The surface this binder covered on its target, a LuxR family transcriptional regulator from Escherichia coli, was a largely hydrophobic patch formed by a helix and a neighboring stretch of loop and helix. The binder was a 68-residue miniprotein.

Target sequence: MLIILVTKDKFLEAGFITLMGNVNVIMGRDLFTLDNKRDILNNDNFIIFCDEQFIRLMSCIFCGRHFSIISTNKVKSISDIITHIRRGVYCYGDSFCSLSMREMVVLFSHIFS

Starting binder sequence: MSDAEKIFERFMDSDKDYGLRFLRGAGLFLTREDIEEFLSRLRNSKKADLAEEVEKILFEALREKERR

The two are predicted to dock like this:
Amino acid sequence: MLIILVTKDKFLEAGFITLMGNVNVIMGRDLFTLDNKRDILNNDNFIIFCDEQFIRLMSCIFCGRHFSIISTNKVKSISDIITHIRRGVYCYGDSFCSLSMREMVVLFSHIFS
Amino acid sequence: MSDAEKIFERFMDSDKDYGLRFLRGAGLFLTREDIEEFLSRLRNSKKADLAEEVEKILFEALREKERR
């Protein structure tokens, strides 16, 4: 299982990392690095914590995978995220994604520039 | 360590300007109980002079979180 954080709020990001401690969290800006692409391919389940505006994009990227998406606007504590992990609530995205991997990388680079 | 203690240690390790901005974001993950623990620690620290400003920041984050 991998935890992914996709937010434009650098201070929310810093707080999340601080509270997660030793838990490995993949940041949206690093999602398509070679090491993180390998990790994503080697895992079956994902918890995606992201800004509301990115929910559809993340659903497209993880199309055909088992994932749970939580909006950054809906989380009130780190315990909410831990509860999602324990419940194993997953969404299966069956929407067709027309974007190539390169197009997704370009779009992500623009969003996080 | 409690969530309040983790955020407090990073705040204490930060300069004032970054630390206050950090609390505006990180405060969104703190419960009322966490905020009270944070402020107690802050008032007993070398940065106690910031307590009034930090209190405003953390309770504004709590109010914003409760509106969502």

The binder's first helix lay against target Ala14, Thr18 and Leu19, its second ran along the patch from target Phe11 to Val75, and its tail reached target Asn73 and Lys76. All structures here were computed, so every effect on binding is a prediction and none a measurement. Each trial made several replacements in the template, meaning the best binder so far.

Trial 1 combined Arg10Val, Arg21Trp and Phe29Ile. Binder Arg10 had hydrogen-bonded to target Thr18 and the Ala14 backbone, Arg21 had rested on target Phe11, and Phe29 had nestled among target Leu12, Gly15, Phe16, Leu19 and Val75. The variant showed greatly reduced predicted binding. No reliable pose emerged. Shortening Phe29 to a branched side chain may have left the patch poorly filled, but the other replacements could have contributed.

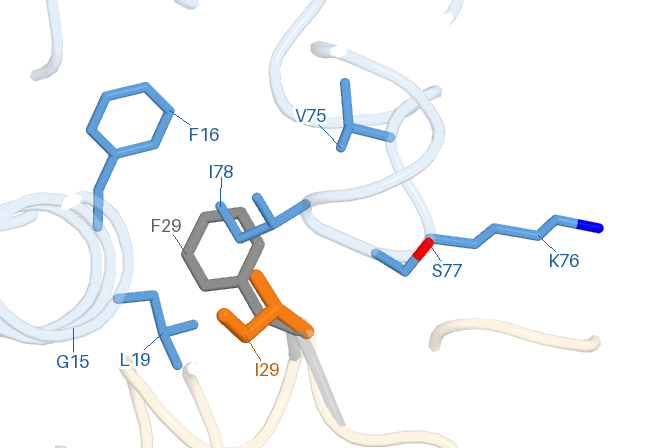
Phe29Ile is overlaid on the template's pose near target Gly15, Phe16, Leu19 and Val75, with the old side chain gray, the new one orange and target residues blue. Here and below, any dashes link polar atoms that lie close in one sampled model; some don't hold up in repeat predictions, and the text doesn't count them.

Trial 2 paired Arg21Leu with Ala26Asp, both in the binder's second helix. Arg21 had leaned on target Phe11, while Ala26 had only grazed Phe11 and Gly15. Against the template, the pair was predicted to lose heavily on binding. The binder could not be placed with confidence. Arginine can lay its flat, charged end on an aromatic ring, which leucine cannot mimic, and aspartate is costly to bury, so either replacement could have been responsible.

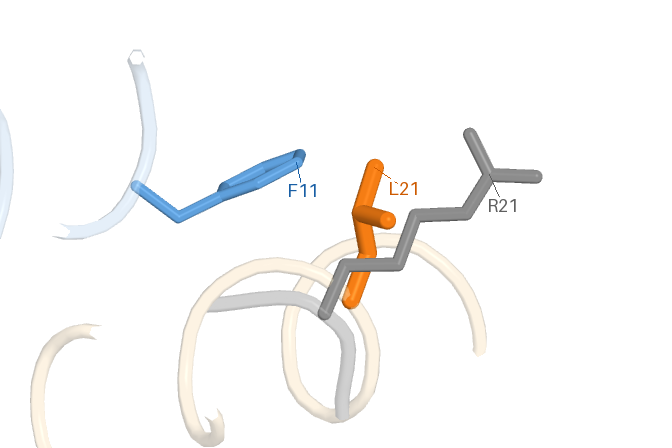
Arg21Leu is overlaid on the template's pose beside target Phe11.

Trial 3 introduced Ala26Glu, Leu28Gln and Lys65Arg. Near Ala26, binder Leu28 had brushed target Leu12, Val75 and Lys76, while Lys65, in the fourth helix, had lain against target Lys76 and hydrogen-bonded to its backbone. The modeled effect on binding was strongly detrimental. The pose was uncertain. Since Lys65Arg conserved the charge, the polar side chains facing hydrophobic surface seemed the likelier cause.

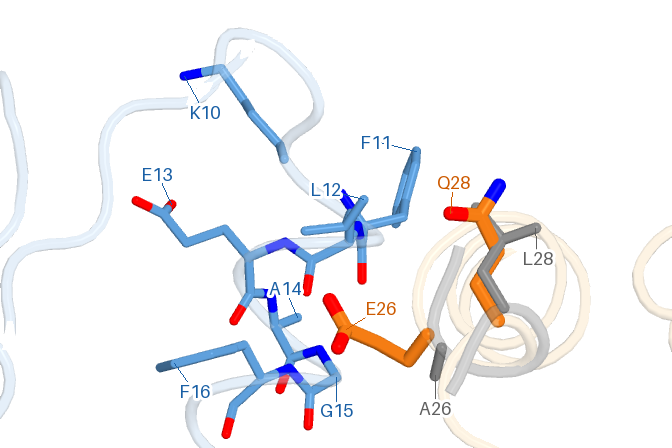
Ala26Glu and Leu28Gln are overlaid on the template's pose near target Phe11, Leu12 and Gly15.

Trial 4 made Ala26Tyr and Phe29Leu, changing the binder's light touch on target Phe11 and Gly15 and its broad contact around target Phe16. Predicted binding by this variant trailed far behind that of the template. It had no dependable pose. Glycine lets a partner helix approach closely, so tyrosine may have lacked room opposite target Gly15, while leucine may have covered less than the ring it replaced.

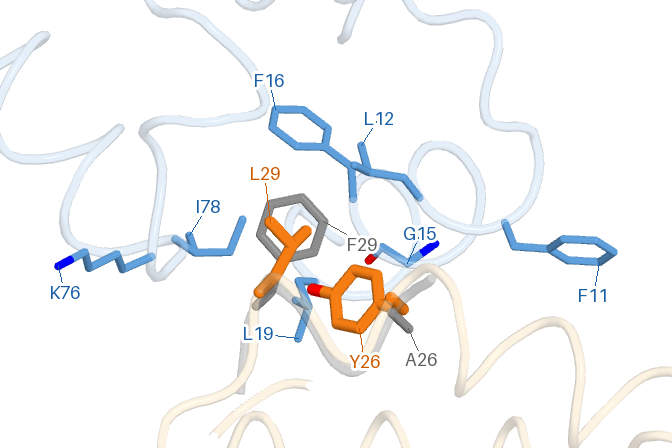
Phe29Leu and Ala26Tyr are overlaid on the template's pose near target Phe11, Gly15, Phe16 and Leu19.

Trial 5 joined Arg10Asn, Leu28Trp and Phe29Leu. Binder Arg10 had supplied hydrogen bonds around target Thr18, and Leu28 and Phe29 had both met target Leu12 and Val75. As I read the prediction, this was a large loss for binding. No convincing complex formed. Tryptophan may have crowded the edge of the patch, although Phe29Leu, shared with the previous trial, was also a suspect.

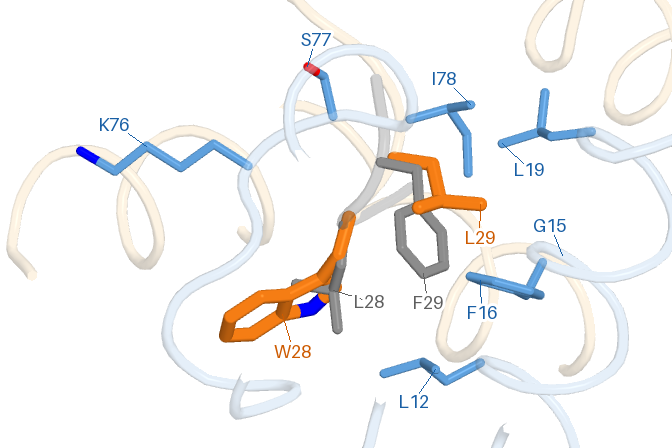
Phe29Leu and Leu28Trp are overlaid on the template's pose near target Leu12, Phe16, Leu19 and Lys76.

Trial 6 brought Asp3Asn, Leu28Val and Lys56Arg. Binder Asp3 had rested on target Leu19, Leu28 had skimmed target Leu12, Val75 and Lys76, and Lys56 had made no lasting contact. The variant showed improved predicted binding and became the template. Asn3 stayed on Leu19, Val28 added a faint touch on target Ser77, and Arg56 remained off the interface. The binder's unchanged Phe29 gained a backbone-to-backbone hydrogen bond with target Ile78. The smaller valine perhaps let the backbones approach, and removing a charge beside Leu19 may also have helped, but neither was tested alone.

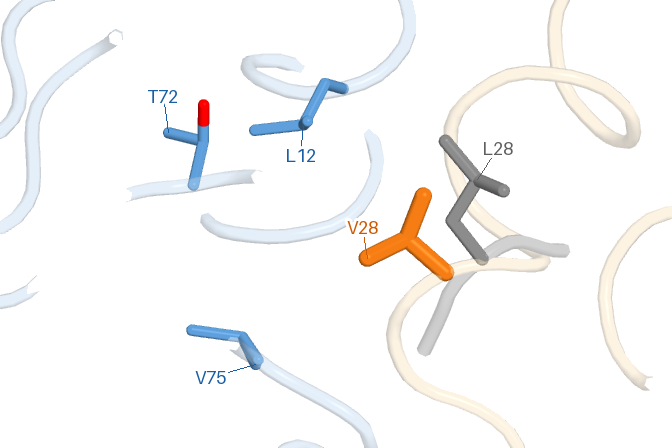
Leu28Val is shown with target Leu12, Thr72 and Val75.

Trial 7 applied Val28Gln, Phe29Lys and Glu53Val. Binder Val28 had bordered the hydrophobic patch, Phe29 had filled it, and Glu53 had held no steady contact. Against the new template, this set was expected to lose badly on binding. The binder adopted a different pose, with Lys29 on target Phe11 and Ala14, the bond to target Ile78 gone, and neither Gln28 nor Val53 engaged. The patch probably could not accommodate a charge where the ring had been.

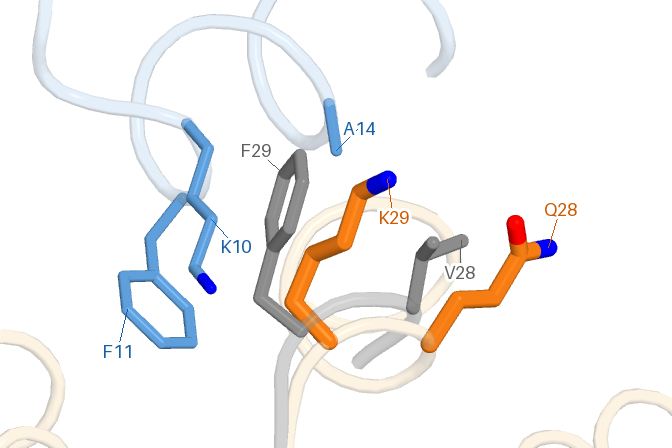
Phe29Lys and Val28Gln are shown near target Lys10, Phe11 and Ala14, with the earlier binder overlaid on the new pose.

Trial 8 coupled Arg21Tyr with Phe22Ala. Binder Arg21 had contacted target Phe11, and Phe22 had covered target Ala14 and Gly15. The computed effect on binding was severely detrimental. No trustworthy pose was found. Those small target residues offer a flat surface suited to a ring, which alanine would probably leave bare, though the share due to Arg21Tyr was unknown.

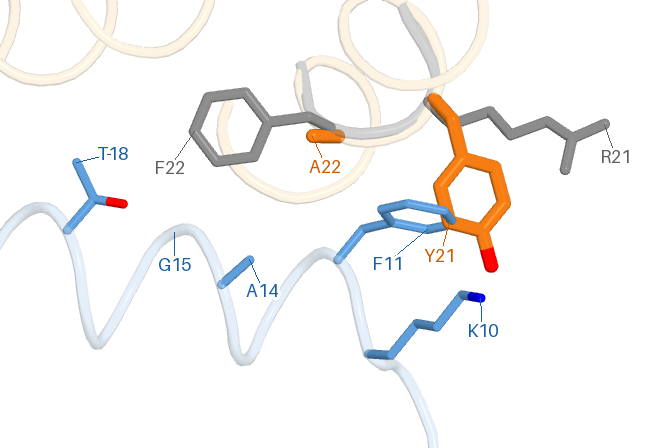
Phe22Ala and Arg21Tyr are overlaid on the template's pose near target Phe11, Ala14 and Gly15.

Trial 9 tested Phe29Met and Lys65Ala, replacing the binder's ring in the patch and its hydrogen bond donor to the target Lys76 backbone. Predicted binding resembled that of the template, which was retained. Met29 kept most of the ring's contacts and the backbone bond to target Ile78, and it reached target Ile81. Ala65 lost the bond to Lys76, but binder Arg68 formed hydrogen bonds with target Thr72 and Lys76, and binder Leu30 met target Leu19. Long, flexible methionine apparently fitted the patch, while the tail may have compensated for the missing lysine.

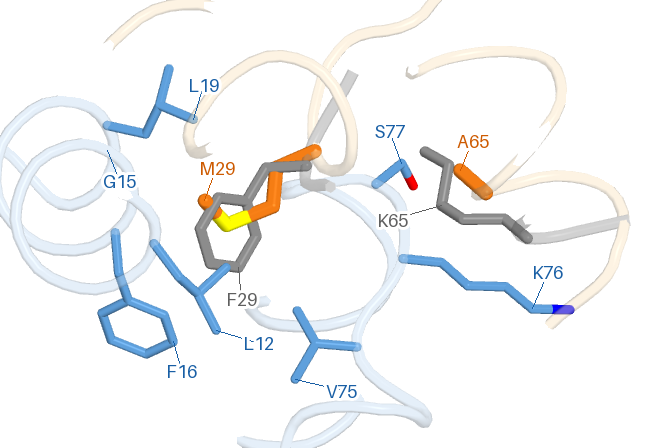
Phe29Met and Lys65Ala are shown with target Leu12, Phe16, Leu19, Val75 and Lys76.

Trial 10 carried Arg21Ala and Arg68Ser. Binder Arg21 had sat against target Phe11, and the terminal Arg68 had only just reached target Lys76. I took the prediction as a plain loss for binding. Ala21 still touched Phe11, Ser68 had no stable contact, and binder Phe29 picked up target Ile81. Alanine presumably covered less of the Phe11 ring, although losing the terminal arginine could also have mattered.

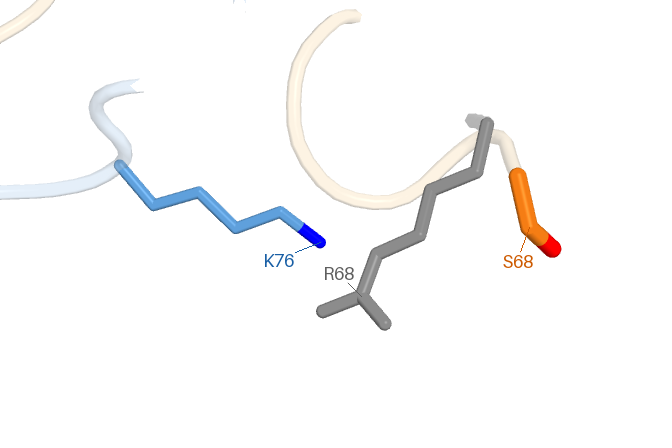
Arg68Ser is shown beside target Lys76.

Trial 11 combined Asn3Pro and Ala61Val. Binder Asn3 had lain on target Leu19, whereas Ala61, in the fourth helix, had made no regular contact. The variant showed improved binding in the prediction, and both replacements entered the template. Pro3 now rested on target Ile78, while Val61 remained clear of the target. Proline is often comfortable in a helix's first turn, and its nonpolar ring plausibly suited isoleucine, but an indirect benefit from Val61 could not be excluded.

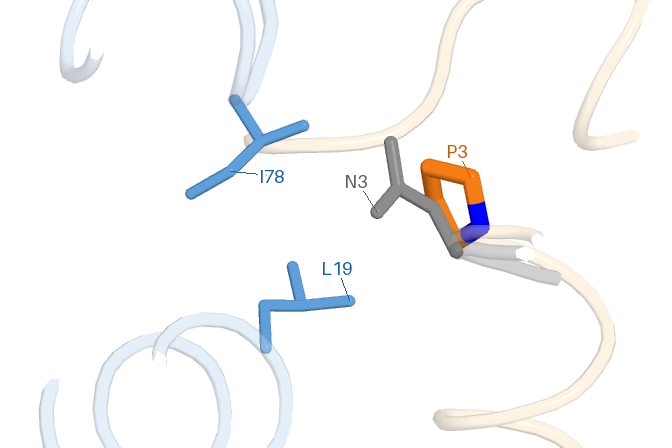
Asn3Pro is shown with target Leu19 and Ile78.

Trial 12 made Tyr18His and Arg21Tyr, at binder positions that had both pressed on target Phe11. Against the updated template, the pair was predicted to lose by a wide margin. Tyr21 still met Phe11, but His18 did not, and binder Phe22 and Phe29 lost contact with target Gly15 and Ile78, respectively. This suggested that the original tyrosine and arginine helped seat the whole second helix.

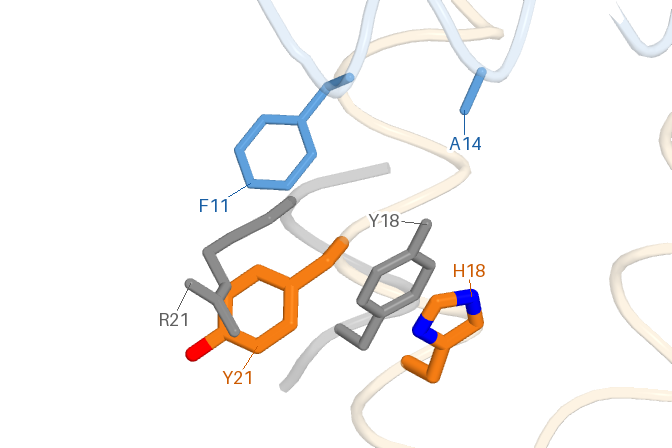
Arg21Tyr and Tyr18His are shown with target Phe11 and Ala14.

Trial 13 introduced Lys6Glu, Phe22Ile and Phe29Leu. Binder Lys6 had touched target Leu19 and hydrogen-bonded to its backbone, Phe22 had covered target Ala14 and Gly15, and Phe29 by now reached from target Leu12 to Ile81. The predicted effect on binding was sharply detrimental. The pose could not be resolved with confidence. Glutamate cannot donate lysine's hydrogen bond, and both rings were gone, so several causes were plausible.

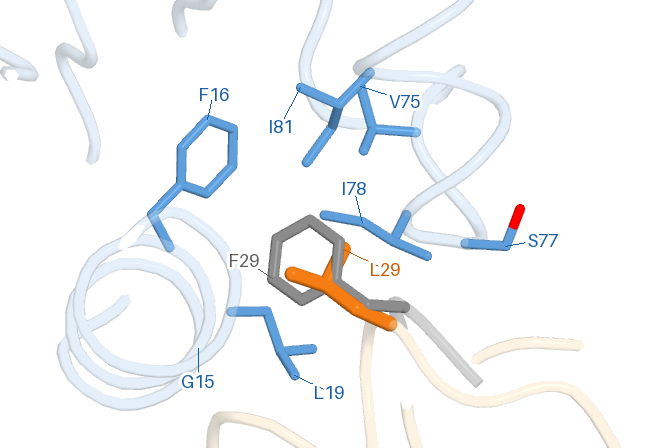
Phe29Leu is overlaid on the template's pose among target Phe16, Leu19, Val75, Ile78 and Ile81.

Trial 14 paired Glu5Arg with Leu30Phe. Binder Glu5 had made no persistent contact, and Leu30, in the loop after the second helix, had grazed target Lys76. Modeled binding was much like that of the template, which stayed in place. Arg5 was unengaged and Phe30 likewise only brushed Lys76, so both positions were probably too peripheral for these changes to matter.

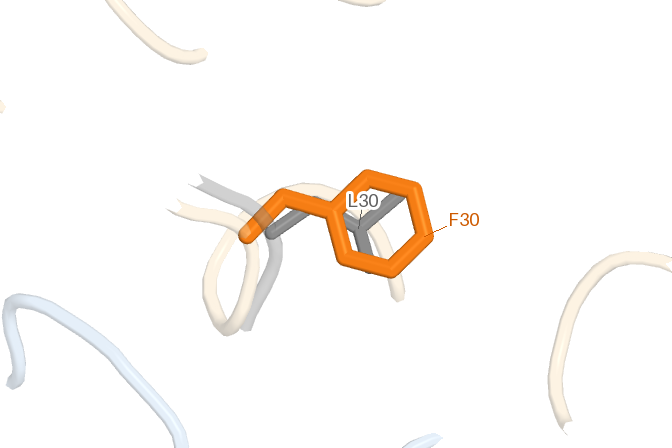
Leu30Phe is shown with no target residue near enough to be drawn.

Trial 15 altered the binder's first helix with Phe8Leu, Glu9Arg and Arg10Val. Only Arg10 had steadily engaged the target, through Thr18 and the Ala14 backbone. To my eye, the prediction made this a non-event for binding, and the template was kept. Val10 gave up the hydrogen bonds but still lay against Thr18, while Leu8 and Arg9 stayed off the interface. Those bonds therefore seemed dispensable, which pointed toward Arg21Trp or Phe29Ile in trial 1, although that template had differed.

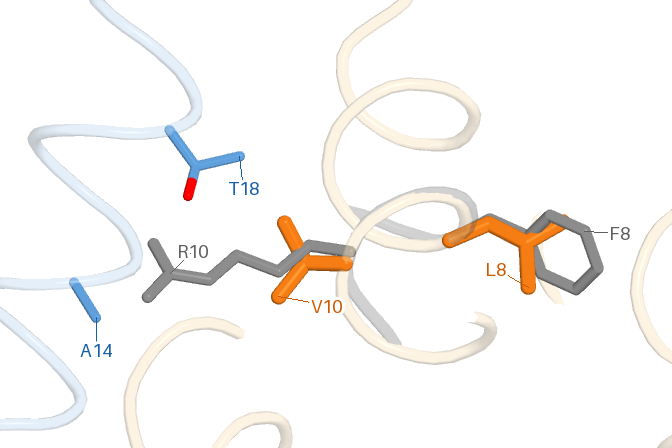
Arg10Val and Phe8Leu are shown with target Ala14 and Thr18.

Trial 16 made Arg10Leu and Ala26His. Binder Arg10 had bonded to target Ala14 and Thr18, and Ala26 had lightly touched target Phe11, Leu12 and Gly15. The variant showed far weaker predicted binding. No credible pose was obtained. Because valine had been tolerated at position 10, histidine was the likelier cause, fitting the idea that position 26 had little room.

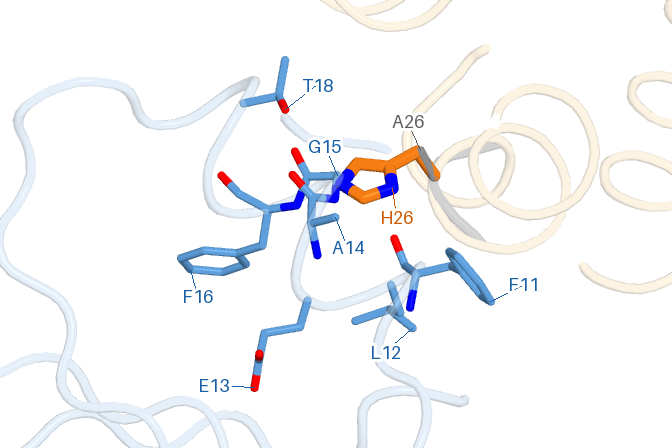
Ala26His is overlaid on the template's pose near target Phe11, Leu12 and Gly15.

The best design overall came from trial 11 and differed from the start by Asp3Pro, Leu28Val, Lys56Arg and Ala61Val. Its predicted binding was far better than the starting binder's, and its modeled interface was confident.

Final binder sequence: MSPAEKIFERFMDSDKDYGLRFLRGAGVFLTREDIEEFLSRLRNSKKADLAEEVERILFEVLREKERR

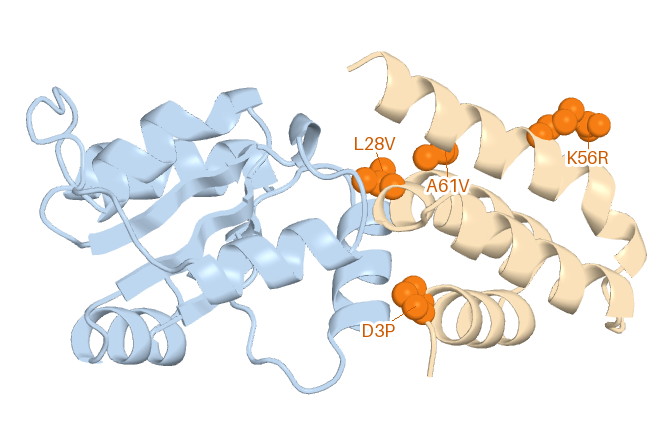
The final complex is shown with the target pale blue, the binder pale orange and the side chains that differ from the start as orange spheres.

The predictions favored a binder whose second helix carried the interface. At binder position 29 they favored phenylalanine or methionine, filling the patch around target Leu12, Phe16 and Leu19 with the backbone bonded to target Ile78. They also favored keeping Phe22 over target Ala14 and Gly15, Tyr18 and Arg21 on target Phe11, and a tiny Ala26 opposite target Gly15. At the edges, compact nonpolar Val28 and Pro3 accompanied the gains, and Lys6 and Ile7 stayed on target Leu19, while the hydrogen bonds from Arg10 and Lys65 appeared replaceable.

The predictions disfavored variants with larger or charged side chains at binder position 26, glutamine or tryptophan at 28, leucine, isoleucine or lysine at 29, and any of the substitutes tried at 18, 21 or 22. Since replacements always came in groups, each of these preferences remained an inference.